# Designing a minibinder against a PIN family toxin

The target is a putative toxin-antitoxin system toxin component of the PIN family, from the DPANN group.

Target sequence: MPIILVDTNVLLSGLFFRGNERRLLEQFLLGKITLVLPEHVLMEATNIIKRKSNKLGNTENATAMLSLITEKCVVVRTAEYAHNLEKAEQLIRDKKDAPILAALMSTGHDYFVSGDKDFEALNLRTHISVRKLLELIGK

Starting binder sequence: SRPARLKRQLRELKAGFEEVLKKDPDNEDAQESVGTAEDKLALLDEAGENAAVAQFVYDIVKNLQGVLAYLRSQ

This is the structural model for those sequences.
Amino acid sequence: MPIILVDTNVLLSGLFFRGNERRLLEQFLLGKITLVLPEHVLMEATNIIKRKSNKLGNTENATAMLSLITEKCVVVRTAEYAHNLEKAEQLIRDKKDAPILAALMSTGHDYFVSGDKDFEALNLRTHISVRKLLELIGK
Amino acid sequence: SRPARLKRQLRELKAGFEEVLKKDPDNEDAQESVGTAEDKLALLDEAGENAAVAQFVYDIVKNLQGVLAYLRSQ
């Protein structure tokens, strides 16, 4: 069973839209992959959902779906990757993404799914598109 | 069961979008929505009584209902 780490945008796209990111989350709920989320990603997603609720008025489904994901996923706590934060900040252009890179440096995983250009520029060995990952698992 | 109700709703939605396509065969939203309905029907068949999958599909059903209502109002 592949161990998959995602960035915040992949998680949120899966929660709000009916594209390939949603299909990946569905495969997780079917038990076809293990999903690993850094605590930073969960906190960032929670804050963005709350902010959209204030502007759009209805994010109850996204909140419920995030709760289901969180119940079943593996959460990597900040204490598990904090020691890599300074190094990650030196490597990545956008420092707000450093906690995700620090988690990647600190946590075993088979694939990292992101469409972010800053992560693409790092040429990480495990980096893959959501479309390619779905193909690899027969979807 | 919830998955059974969702399947009925998806079949009805698919039929509704297919009616839109009879009048407007190039409607991209209707084309995409038929594909989505078929995809989620297959997902529910694989998932059986999985409650978490059903919750994700419920979200899609609500979205498709809104899209169909919009297209019918055109």

All structures and shifts in binding described here are computed predictions, not measurements.

## S33Y and F56Y

Following S33Y and F56Y, the binder is predicted to bind much more strongly. On binder helix 2, S33 only grazes target R18, whereas the longer Y33 hydrogen-bonds to the backbone of target L56 and N58. On helix 3, Y56 keeps the phenylalanine's packing against target L29 and M65, trading target R22, L25 and I69 for L68. The pose also shifts, so neither change can be credited alone. This mutant becomes the parent sequence.

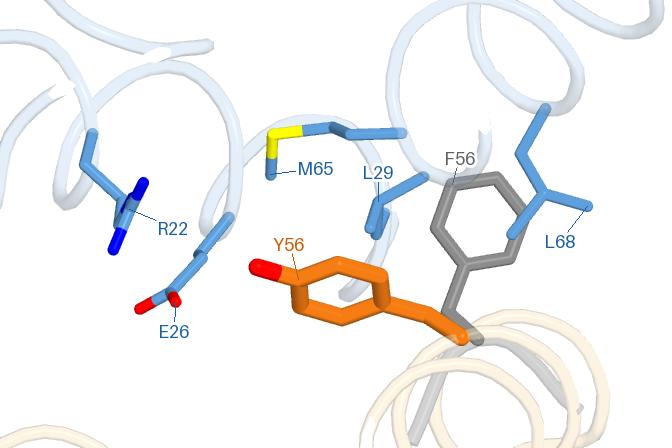
F56Y near target R22, E26, L29, M65 and L68, with the old binder overlaid on the new pose (old side chain gray, new orange, target blue). Only one of the repeated predictions is pictured each time, with dashes for its possible hydrogen bonds; the text goes by what most predictions agree on, which may be fewer bonds.

## D29Y and T36S

The predicted outcome of D29Y and T36S is no real difference in binding. Binder Y29 extends the aspartate's contact with target L56 to K55 and N58, while position 36 stays marginal. The extra contact brings no evident benefit, and the parent sequence stays.

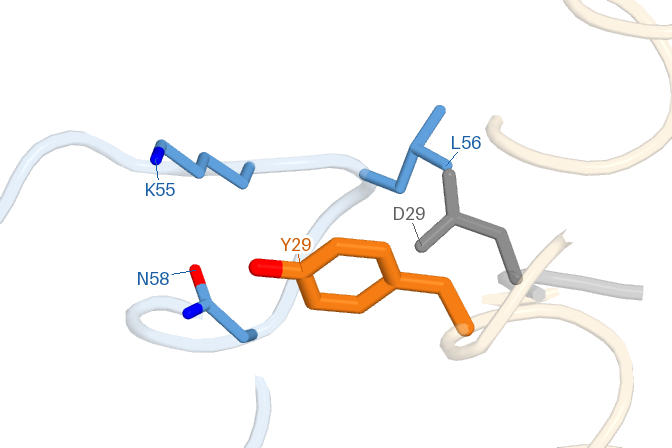
D29Y beside target K55, L56 and N58.

## E32D and Y56S

Versus the parent sequence, E32D with Y56S is predicted to bind far worse. No reliable pose emerges. Both changes shorten a contacting side chain, and serine probably cannot cover target L29, M65 and L68 as the ring does.

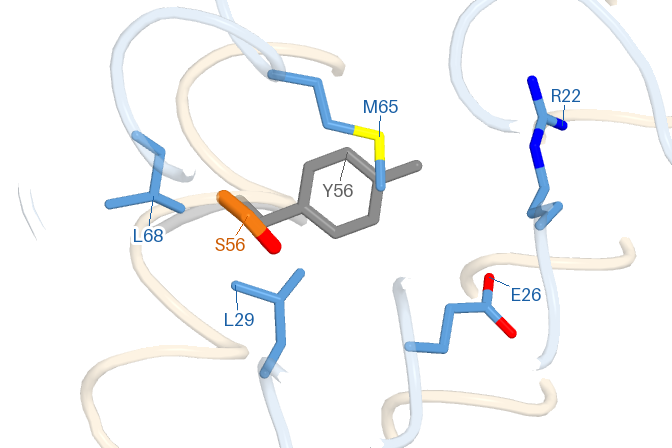
Y56S with target R22, E26, L29, M65 and L68.

## N50V and A52D

Next come N50V and A52D, which sharply diminish predicted binding. Originally, N50 in the binder's loop hydrogen-bonds to the backbone of target L29, and binder A52 packs against target K72. Valine has no polar side chain and aspartate adds charge, but without a trustworthy pose the cause is unclear.

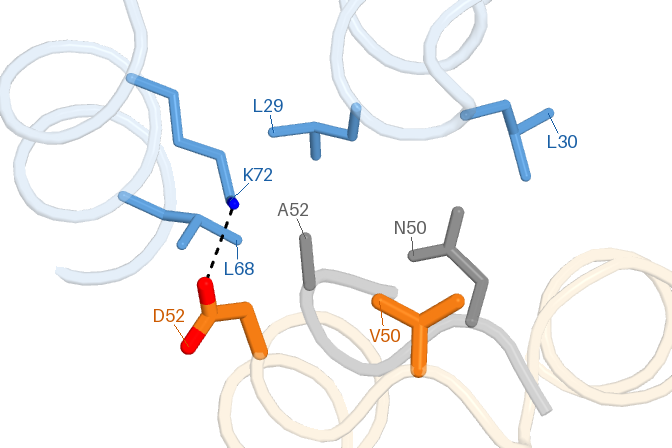
N50V and A52D near target L29, L30, L68 and K72.

## E32I and T36L

The effect of E32I and T36L is strongly unfavorable for predicted binding. Binder position 32 gives up its packing on target R18, and L36 only brushes target R22 and N61. Hydrophobic side chains seem to gain little beside these polar residues.

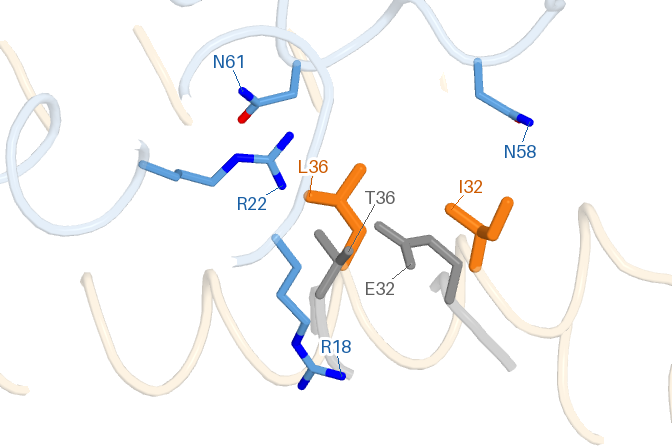
E32I and T36L near target R18, R22, N58 and N61.

## D29Y and E32Y

The D29Y, E32Y mutant underperforms the parent sequence in predicted binding. Binder Y29 packs on target K55 and L56, while Y32 keeps target R18 and adds hydrogen bonds to R22 and the F16 backbone. Since D29Y was tolerated earlier, suspicion falls on replacing the acid beside the target's arginines.

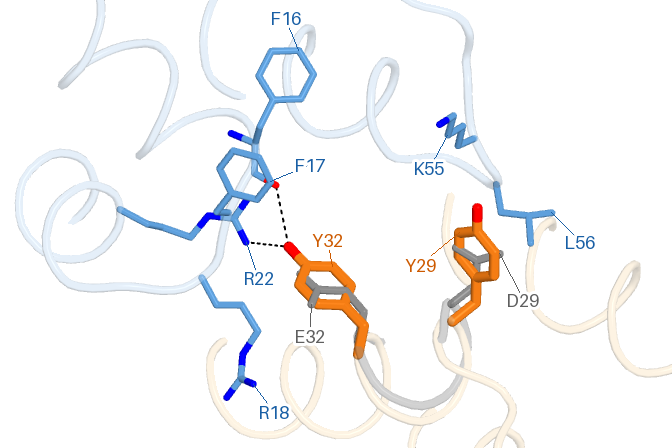
D29Y and E32Y among target F16, F17, R18, R22, K55 and L56.

## D39Y and N50D

Following D39Y and N50D, the binder is expected to bind much more weakly. Binder position 39 exchanges its salt bridge with target R18 for packing on target E26. Binder D50 pairs with target K72 instead of the L29 backbone, and binder V53 leaves target L29 and L30. The new salt bridge apparently cannot offset these losses.

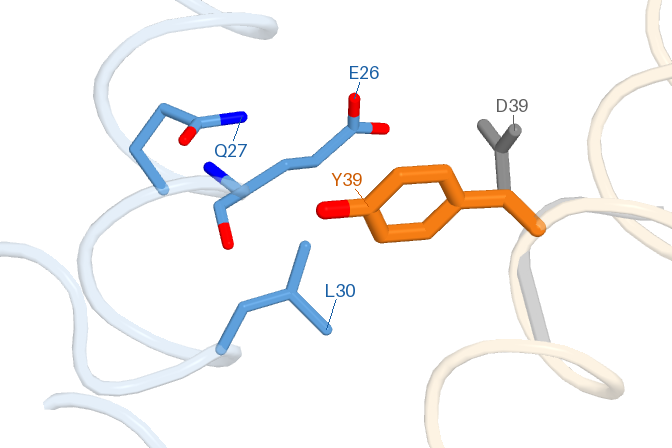
D39Y near target E26, Q27 and L30, with the old binder overlaid on the new pose.

## L64R and V67N

The outcome of L64R and V67N is a predicted loss of binding. On binder helix 3, position 64 still hardly reaches target N61, and position 67 still meets target L56. Polar asparagine may suit that leucine less well than valine, and binder Y33 also loses its backbone hydrogen bonds.

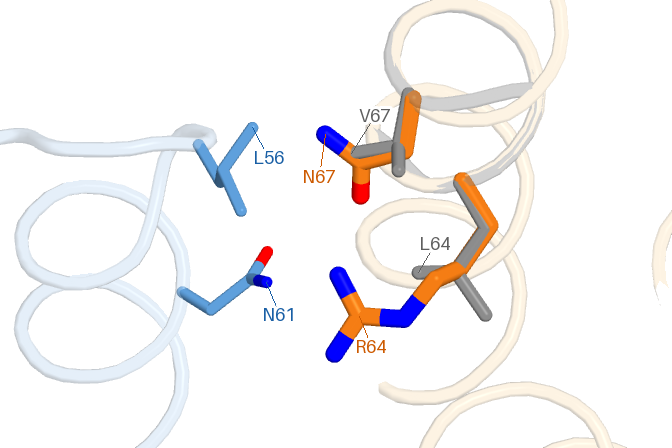
L64R and V67N near target L56 and N61, with the old binder overlaid on the new pose.

## Y33L and Y56F

Versus the parent sequence, Y33L with Y56F binds far worse in the model. Binder L33 cannot make tyrosine's hydrogen bonds to the target backbone. Binder F56 retains target L29, M65 and L68 and adds A64, so lost ring packing is an unlikely explanation.

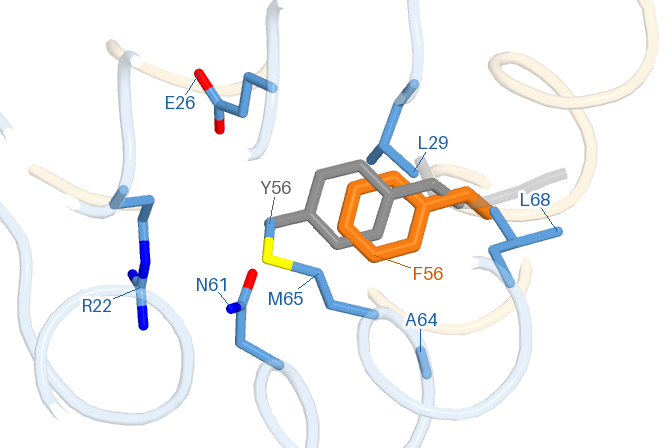
Y56F with target R22, E26, L29, N61, A64, M65 and L68.

## D39E and I60T

Here D39E and I60T are examined, and they reduce predicted binding. The longer binder E39 moves its salt bridge from target R18 to R22 and approaches the like-charged target E26. The smaller T60 largely withdraws from target N61. Either could contribute.

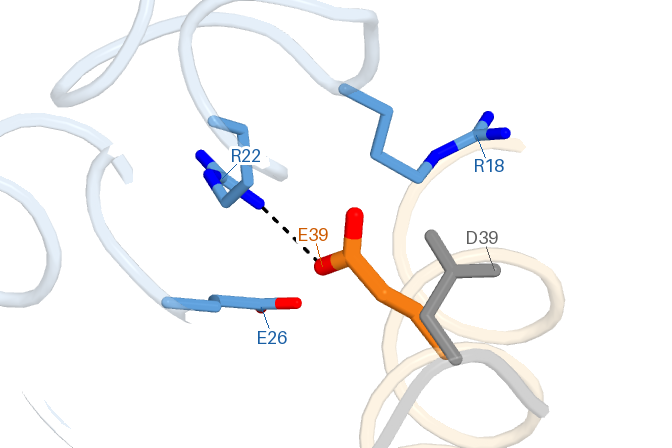
D39E near target R18, R22 and E26.

## D39S and L71F

The predicted effect of D39S and L71F is strongly unfavorable. No dependable pose remains. Serine removes the binder charge paired with target R18, while phenylalanine adds bulk where binder L71 rests on target L56.

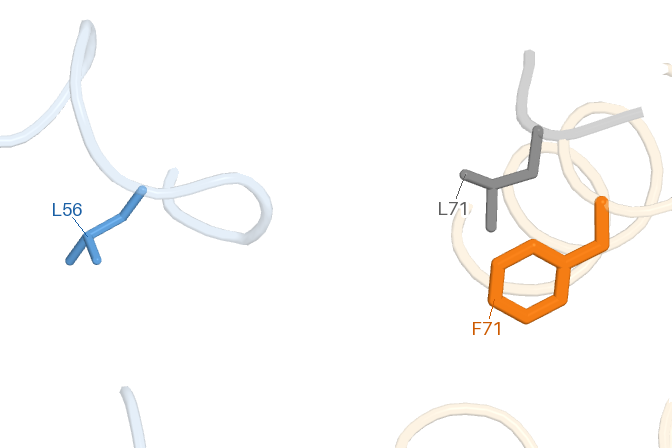
L71F beside target L56.

## K40N and N50V

The K40N, N50V mutant roughly matches the parent sequence in predicted binding and is not adopted. The binder loses its salt bridge to target E26 and its hydrogen bond to the target L29 backbone, while binder A47 and A52 gain packing on target L30 and L29. Both polar contacts look dispensable here, which makes A52D the likelier problem in the earlier N50V mutant.

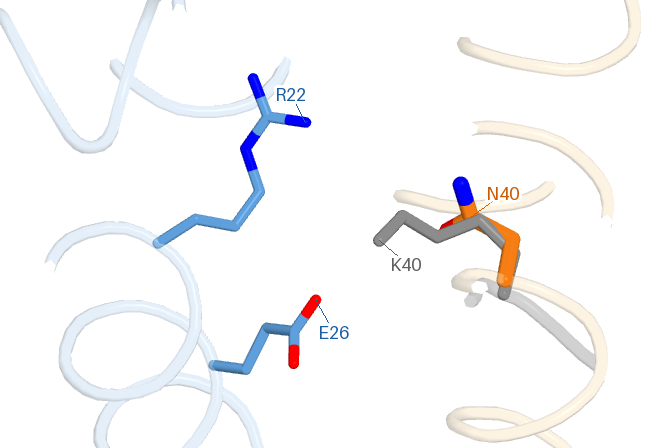
K40N near target R22 and E26.

## E32Q and L43I

Following E32Q and L43I, predicted binding is much weaker. Binder Q32 scarcely reaches target R18, while I43, also on helix 2, packs on target E26 and L30 as leucine does. Isoleucine's branching near the backbone may alter the fit, but these contacts do not explain so large a loss.

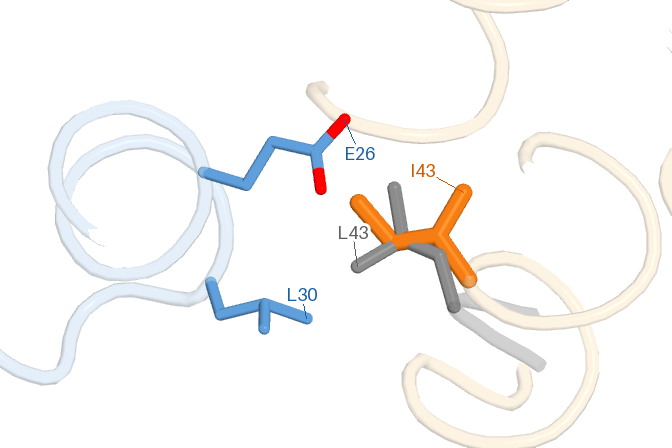
L43I against target E26 and L30.

## K40Q and D59Y

The outcome of K40Q and D59Y is a predicted gain in binding. Binder Q40 replaces the salt bridge to target E26 with a hydrogen bond, and binder Y56 now bonds to E26 too. On helix 3, Y59 covers target A64 and M65, where aspartate reached only A64; a ring plausibly suits this nonpolar surface better. Binder Y33 loses its backbone hydrogen bonds, so they appear nonessential. This mutant becomes the parent sequence.

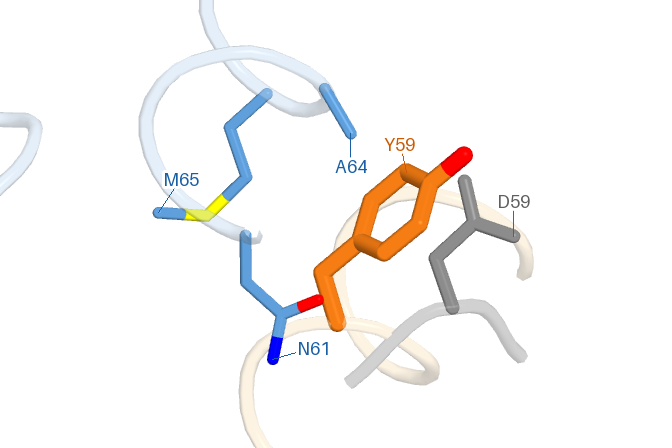
D59Y near target N61, A64 and M65.

## D39E and Y59D

Versus the new parent sequence, D39E with Y59D is predicted to bind far worse. Binder E39 keeps the salt bridge to target R18, but D59 loses target M65, and binder Q40 and Y56 release target E26. Binder Y33 regains its hydrogen bonds without rescuing the mutant. This supports a role for Y59, although D39E may share the blame.

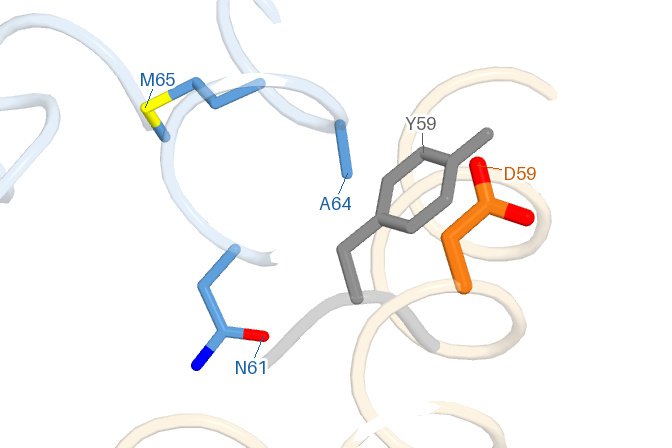
Y59D near target N61, A64 and M65.

## E32Q and K62R

Next are E32Q and K62R, which leave predicted binding about the same, so the parent sequence stays. Binder Q32 gives up what is now a salt bridge to target R18, and position 62 remains at the fringe of target N61. Tolerance of E32Q points to L43I in the earlier loss, though the background differs.

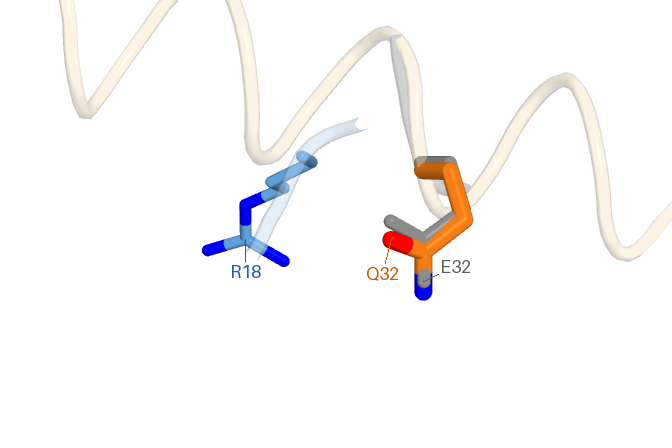
E32Q beside target R18.

## N50Y and Y56H

The effect of N50Y and Y56H is strongly unfavorable for predicted binding. Binder Y50 trades the hydrogen bond to target L29 for packing on target L30. Binder H56 keeps tyrosine's contacts with target E26, L29 and M65, but binder Y59 loses M65. A smaller, more polar ring may cover this patch less well, though N50Y could also be responsible.

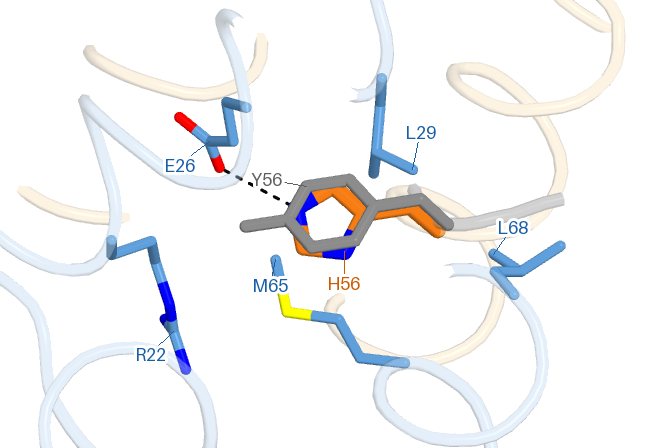
Y56H with target R22, E26, L29, M65 and L68.

## What the predictions favor

The best design carries S33Y, K40Q, F56Y and D59Y. It has a confidently modelled interface and is predicted to bind far better than the starting binder.

Final binder sequence: SRPARLKRQLRELKAGFEEVLKKDPDNEDAQEYVGTAEDQLALLDEAGENAAVAQYVYYIVKNLQGVLAYLRSQ

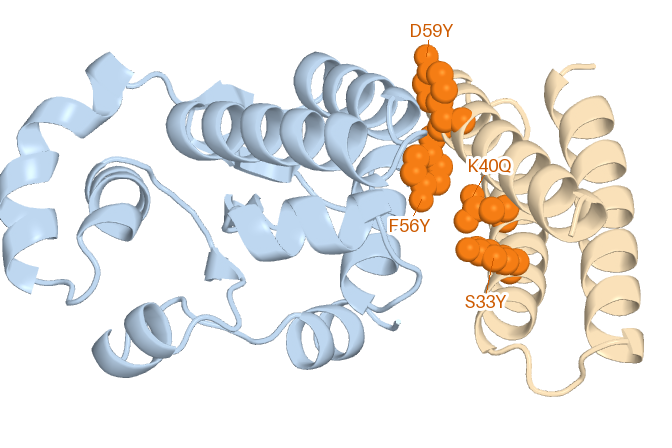
The final complex, with the target pale blue, the binder pale orange and side chains that differ from the start as orange spheres.

The predictions favor covering the target's nonpolar patch, L29, L30, A64, M65 and L68, with tyrosines at binder positions 56 and 59, supported by L43, V53 and I60. Around it, they favor hydrogen-bond donors at 40 and 56 for target E26, aspartate at 39 for target R18, and a small, uncharged residue at 52. Binder position 32 accepts glutamate or glutamine. Y33 is worth keeping, although its role is unresolved.

The predictions disfavor mutants that shrink the rings at 56 or 59, replace D39 or L43, put bulky hydrophobic or aromatic residues at 32, or make 64 and 67 polar. Because every change came paired with another, each of these preferences remains an inference.